# A nanobody against a YwbE family protein, variant by variant

Our target is a YwbE family protein: MDGKTRSNIYPGLEVDIILKKDQRSGERTRGFVKDLLTKAPFHHRGIKVRLEDGQIGRVIEIFEED

Here is our starting nanobody, numbered sequentially along its chain: QVQLVESGGGLVQPGGSLRLSCAASGFTFADYGDYTLGWFRQAPGQGLEAVAAISAAGDSTYYADSVKGRFTISRDNSKNTLYLQMNSLRAEDTAVYYCAADDDDYDTDNPSTMYWGQGTLVTVSS

This is the structural model for those sequences.
């Protein structure tokens, strides 16, 4: 599931994000959402979040547990 | 100073149409590729609902399920103006409609900044 819709993202969710430094490479960083930094209901590059470890980036993929 | 000014609200019968406009000043849509432009509404006694949003480039859109197929968001970057075409209006669409712009800067770790218009009233009633 992509990370463009704010309502699909909540604290504790496991996600891949793209950090600012990885924009060109597309390298993904995996973590758990702490809070949402994008206020709009949608962003075409992905909702900006802070992970529990403090890293910040735009959500590119959401992982749901079985 | 960022400013958003809505127009086009009014009284319309069920099944009718209205086109809302939002003139932006203090920034330009073309210069801020990471802005998300949108419309929110608040019906009497209800919370604020996101209605539709569009990327500043115009290549990506979002619609709430309650308006899909009836409302169309668009923008004209040369006029720095956001639009909401509302068709097949229903009584439950009655609300104050707010234009909004969310400056979600890609180059910073800061929370985004949402700017709001003052609202325009849409009443759908026979």

The structures and binding effects we discuss all come from computation, not from measurement at the bench.

## CDR1 and CDR2

We begin with Gly33Pro/Tyr62Trp, which is expected to improve binding greatly. In CDR2, Trp62 lies against the target's Thr5, Pro41 and Phe42, as the tyrosine does, and its larger ring may cover them better. In CDR1, Pro33, like the glycine, only grazes target His44, but it may stiffen the loop. We cannot divide the credit. Both mutations go forward in our best design so far, which I will call the incumbent.

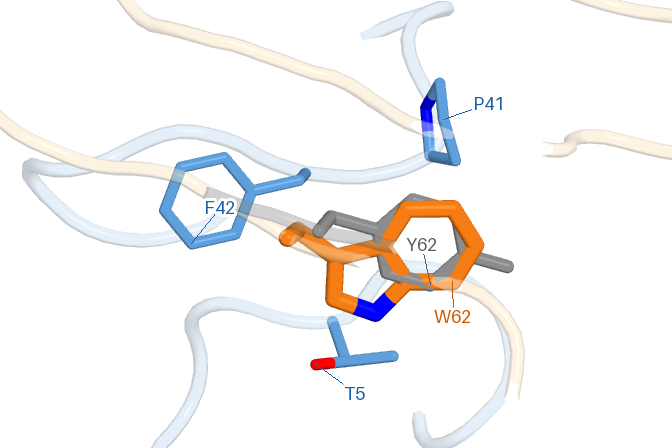
Tyr62Trp is shown with the old side chain in gray, the new one in orange, and target Thr5, Pro41 and Phe42 in blue. Here and below, any dashes link polar atoms that lie close in one sampled model; a bond that most other predictions lack is treated as absent in the text.

Next we assess Asp34His, in CDR1, and its predicted binding is stronger than the incumbent's. The aspartate makes a salt bridge with target Arg45 and hydrogen bonds with His43 and His44, whereas the histidine merely brushes His43. Those losses hardly explain a gain. The benefit may lie in CDR3, where Asp104 picks up a backbone hydrogen bond to target Arg58, and Tyr106 makes new contacts with target Gln23 and His43. We keep His34.

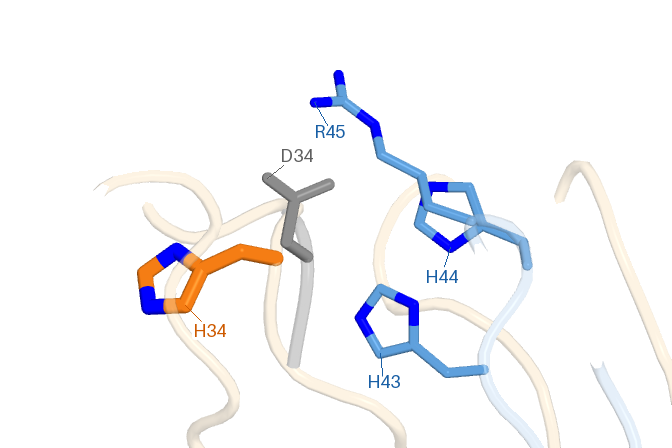
Asp34His is shown beside target His43, His44 and Arg45.

## Along CDR3

The predicted effect of Asp102Glu/Asn110Glu on binding, judged against the incumbent, is a large reduction. Glu102 keeps the hydrogen bonds to the backbone of target Lys39 and Ala40 but stops resting against Lys39. Position 110 holds target Lys48 through its backbone either way. Such modest changes do not account for the drop, and we discard the pair.

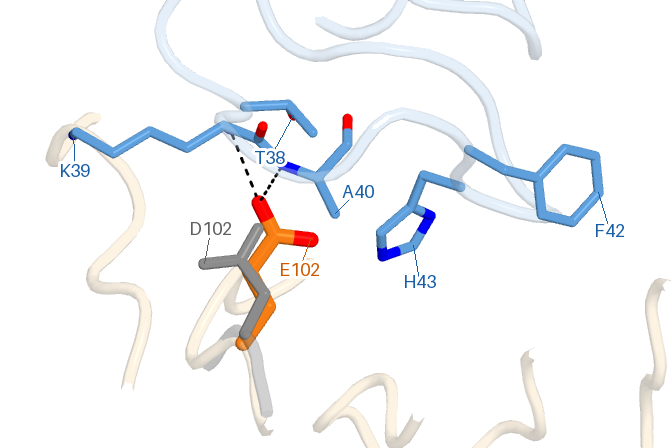
Asp102Glu appears with target Thr38, Lys39, Ala40, Phe42 and His43.

Tyr106Asp/Ser112Gly is expected to weaken binding. At 106 we exchange a ring lying against target His43, His44 and Arg45 for salt bridges to Arg45 and Arg58. At 112 we lose the hydroxyl that bonds to the backbone of target Leu37 and Lys39. The new charge pairs apparently cannot repay the combined losses, so the incumbent stays.

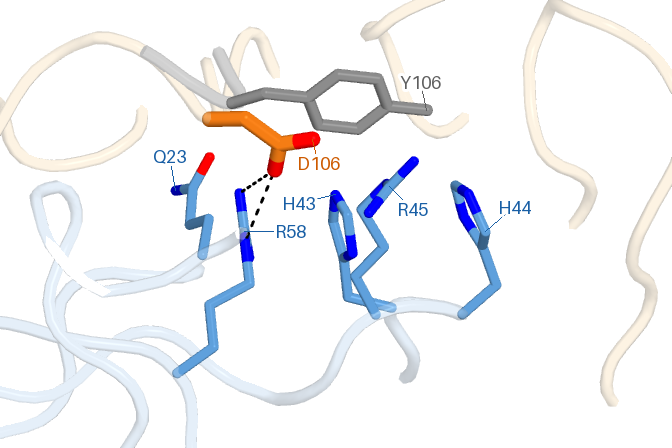
Tyr106Asp appears with target Gln23, His43, His44, Arg45 and Arg58.

Now take Ser112Gly alone: its computed binding is also weaker than the incumbent's. Glycine preserves the backbone-to-backbone bond with target Leu37 but gives up serine's other hydrogen bonds to Leu37 and Lys39. That suggests the small hydroxyl matters, and it means we cannot simply blame the previous loss on Tyr106Asp.

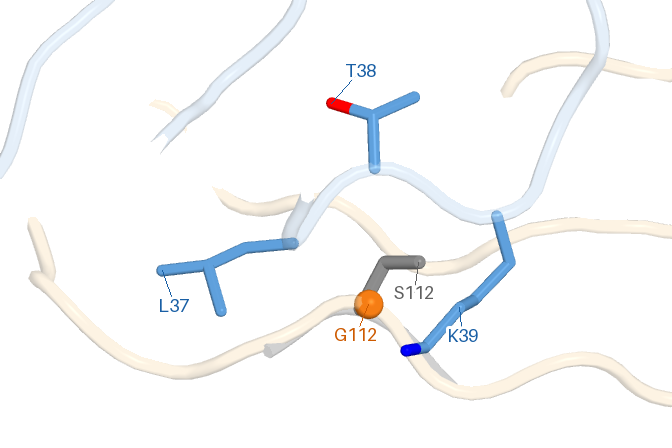
Ser112Gly is shown beside target Leu37, Thr38 and Lys39.

With Asp107Lys/Ser112Leu, predicted affinity falls sharply. In the incumbent, Asp107 only skims target Lys20 and Gln23, while Ser112 bonds to the target's backbone. The variant cannot be placed reliably on the target, so we have no new contacts to read. Leucine lacks the hydroxyl and adds bulk, and lysine brings positive charge near Lys20; either could contribute.

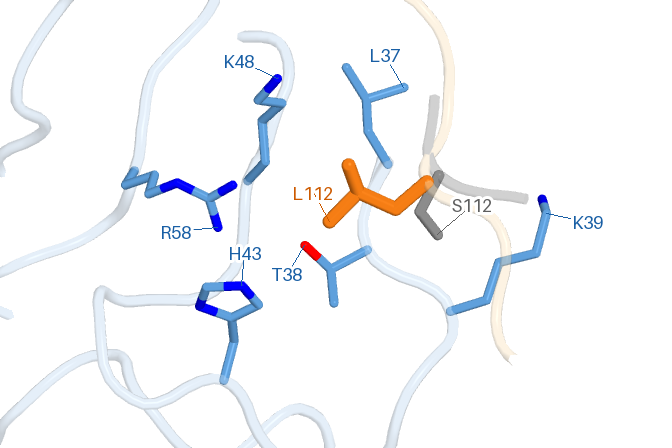
Ser112Leu appears with target Leu37, Thr38, Lys39, His43, Lys48 and Arg58.

Asp109Pro is expected to weaken binding considerably. The aspartate rests on target Ile56; proline trades that contact for a backbone hydrogen bond to target Arg50. Nearby, the binder's Tyr106 leaves target His43 and settles against Lys20, Gln23 and Arg58. My reading is that proline's rigid ring reshapes the loop unfavorably.

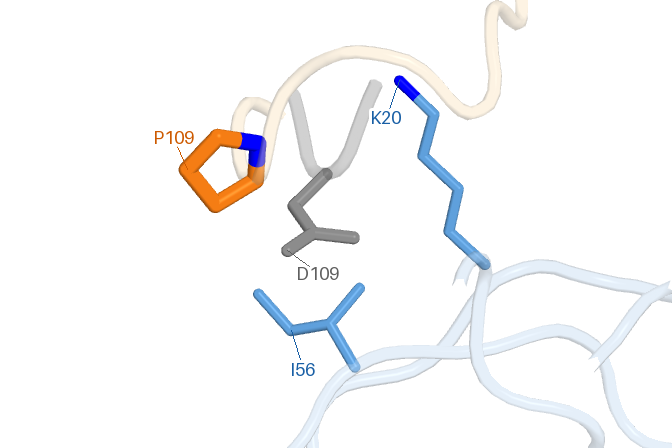
Asp109Pro is shown beside target Lys20 and Ile56.

## The aromatic side chains of CDR2 and CDR3

We turn to Trp62Ile, whose modelled binding is far weaker than the incumbent's. Tryptophan covers target Thr5, Pro41 and Phe42; with isoleucine, no trustworthy arrangement of the complex emerges. Both tyrosine and tryptophan sit on this patch, so it probably suits a flat aromatic face, a common partner for proline and phenylalanine rings. Being hydrophobic seems insufficient.

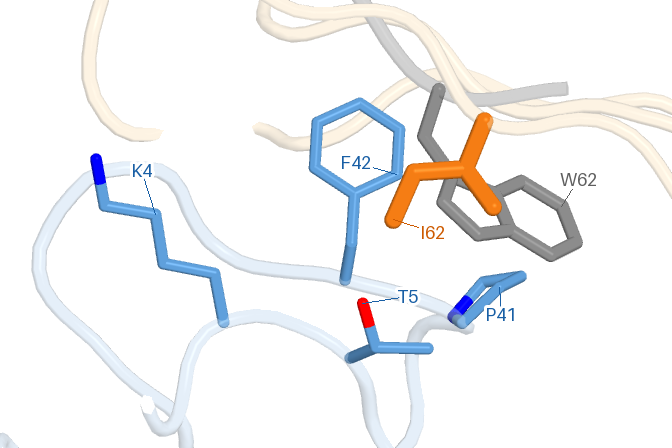
Trp62Ile appears with target Lys4, Thr5, Pro41 and Phe42.

What about Tyr106Trp, in CDR3? Its predicted effect is a reduction in binding. Tyrosine lies along target His43, His44 and Arg45 and hydrogen-bonds to His44. Tryptophan instead meets target Ile18, Gln23 and Arg58, with a hydrogen bond to Gln23. The bigger ring finds different partners, and they appear to be worth less.

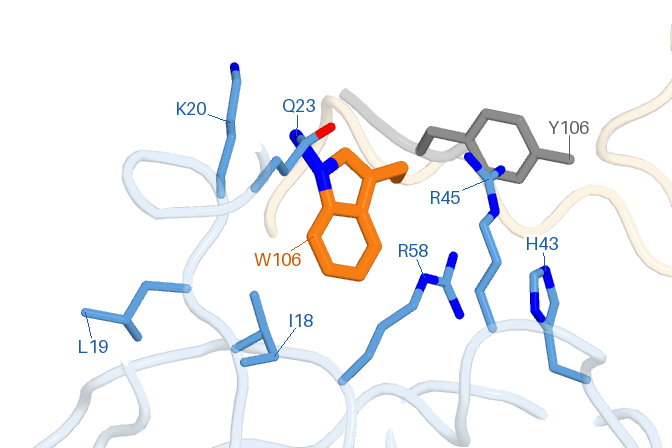
Tyr106Trp appears with target Ile18, Leu19, Lys20, Gln23, His43, Arg45 and Arg58.

## CDR3 against target Lys39 and Ala40

As a result of Asp102Glu by itself, computed affinity drops steeply, so this mutation could suffice to explain the earlier loss alongside Asn110Glu. Glutamate still bonds to the backbone of target Lys39 and Ala40, and it also touches Thr38. But the binder's Ser112 loses a hydrogen bond to Lys39, and its Met114 comes away from Ala40. The charge is unchanged, so perhaps one extra methylene disturbs a close fit.

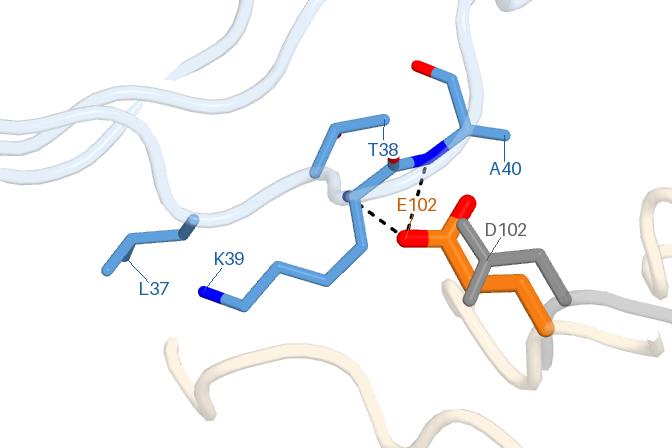
Asp102Glu is shown beside target Leu37, Thr38, Lys39 and Ala40.

Met114Asp is expected to weaken binding severely. Methionine lies against target Lys39 and Ala40, while the aspartate variant has no dependable bound structure. You might think an acid would suit a lysine, but much of lysine's side chain is hydrocarbon, and a nonpolar neighbor probably fits this spot better.

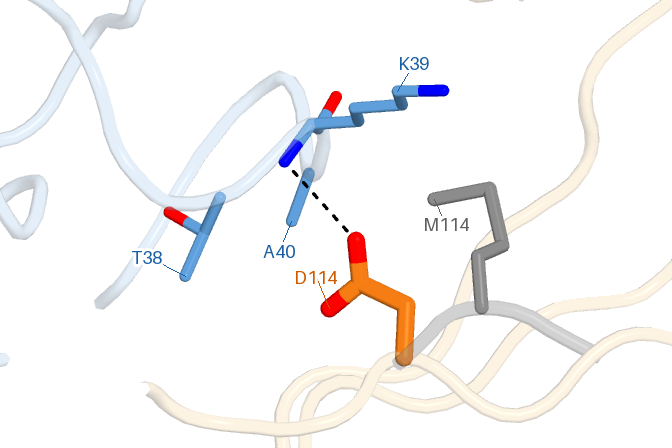
Met114Asp is shown beside target Thr38, Lys39 and Ala40.

Consider Asp102Arg: its predicted binding is far below the incumbent's. We replace a short acid that accepts hydrogen bonds from the target's backbone with a long, positive donor, and where this variant sits is uncertain. Together with the glutamate result, this suggests that position 102 needs both aspartate's chemistry and its short reach.

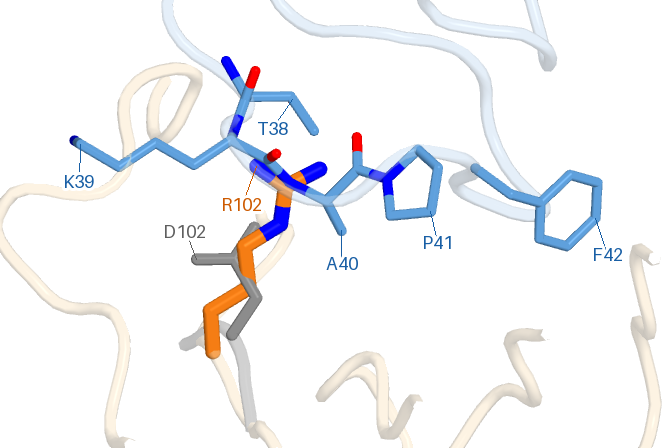
Asp102Arg, laid onto the earlier design's pose, appears with target Thr38, Lys39, Ala40, Pro41 and Phe42.

## Near target Gln23 and His44

Judged against the incumbent, the computed effect of Asp107Gln is neutral. Both side chains make only glancing contact with target Lys20 and Gln23, so the negative charge at this CDR3 position seems to contribute little. We stay with aspartate.

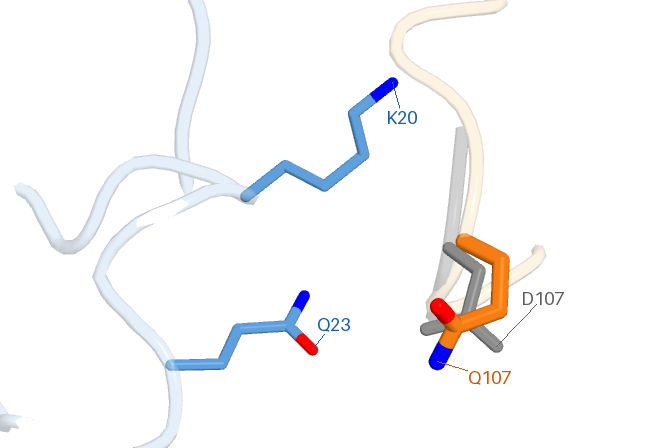
Asp107Gln is shown beside target Lys20 and Gln23.

With Gly58Asp, in CDR2, predicted affinity increases. Glycine has no lasting contact with the target, whereas aspartate leans on target His44 and hydrogen-bonds to it. The binder's Tyr106 gives up its packing there, but in CDR1, His34 gains a backbone hydrogen bond to target His43, and Thr36 engages target Phe42. The added side chain plausibly steadies this whole target loop against the nanobody. This variant becomes the incumbent.

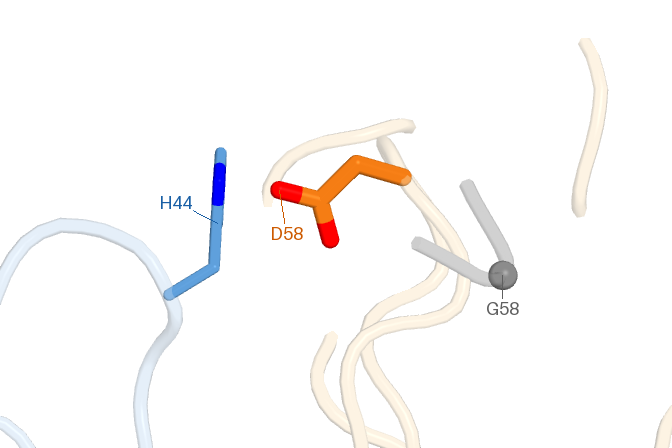
Gly58Asp is shown beside target His44, with the old binder laid onto the new pose.

## CDR3 near target Lys48

Ser112Asp is expected to weaken binding greatly relative to this new incumbent. Aspartate adds a salt bridge to target Lys48 and presses against Leu37 and Thr38. However, it loses part of serine's hydrogen bonding to Leu37 and Lys39, and the binder's Met114 parts from target Ala40. With glycine also disfavored, I infer that this site calls for a small hydroxyl, able to donate hydrogen bonds as well as accept them.

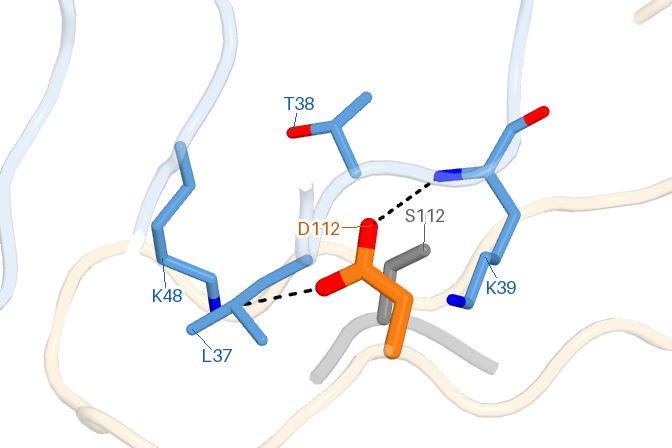
Ser112Asp appears with target Leu37, Thr38, Lys39 and Lys48.

For Thr108Gln, modelled binding is on par with the incumbent's. Either residue reaches target Lys48 through its backbone, which may be why the swap matters so little. The binder's Asp107 gains a hydrogen bond to target Gln23, and its Asp109 a salt bridge to target Lys20, without evident benefit. We retain threonine.

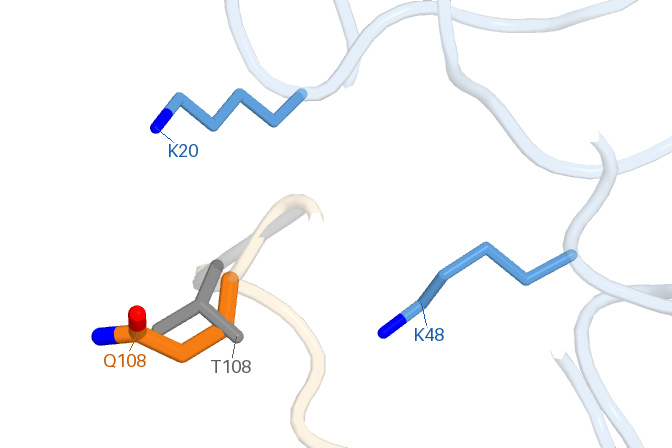
Thr108Gln is shown beside target Lys20 and Lys48.

## The interface as a whole

Our best design overall carries Gly33Pro/Asp34His/Gly58Asp/Tyr62Trp and is predicted to bind far better than the starting nanobody.

Here is its sequence: QVQLVESGGGLVQPGGSLRLSCAASGFTFADYPHYTLGWFRQAPGQGLEAVAAISAADDSTWYADSVKGRFTISRDNSKNTLYLQMNSLRAEDTAVYYCAADDDDYDTDNPSTMYWGQGTLVTVSS

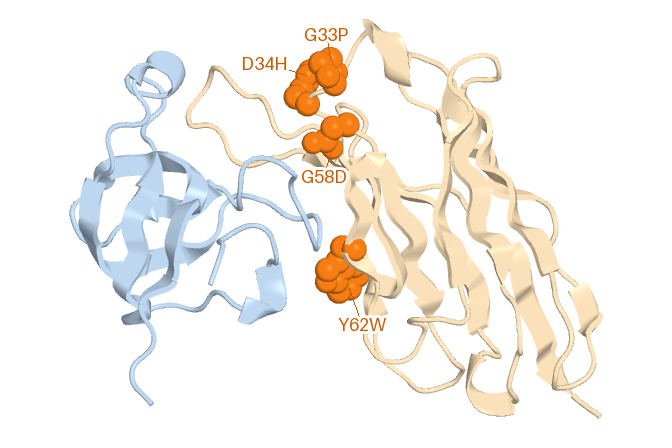
The final complex is shown with the target in pale blue, the binder in pale orange, and side chains that differ from the start as orange spheres.

So what does this target want from a binder? Along its loop from Leu37 to Ala40, the predictions favor closely fitted CDR3 side chains: a short acid at 102, a small hydroxyl at 112 and nonpolar methionine at 114. The binder's Asp104 pairs with target Lys48 and Arg58, although no variant tests it.

Along the target's Pro41 to Arg45, they favor a broad aromatic at binder position 62, tyrosine at 106, and an aspartate at 58 to hydrogen-bond with target His44. They also prefer histidine to aspartate at 34, perhaps for indirect reasons, while the separate worth of Pro33 is unknown. Positions 107 and 108 tolerate glutamine.

The predictions argue against lengthening the side chain at 102, removing the ring at 62, enlarging the ring at 106, putting proline at 109 or dropping the hydroxyl at 112. They also disfavor aspartate at 112 or 114, even with a target lysine close by.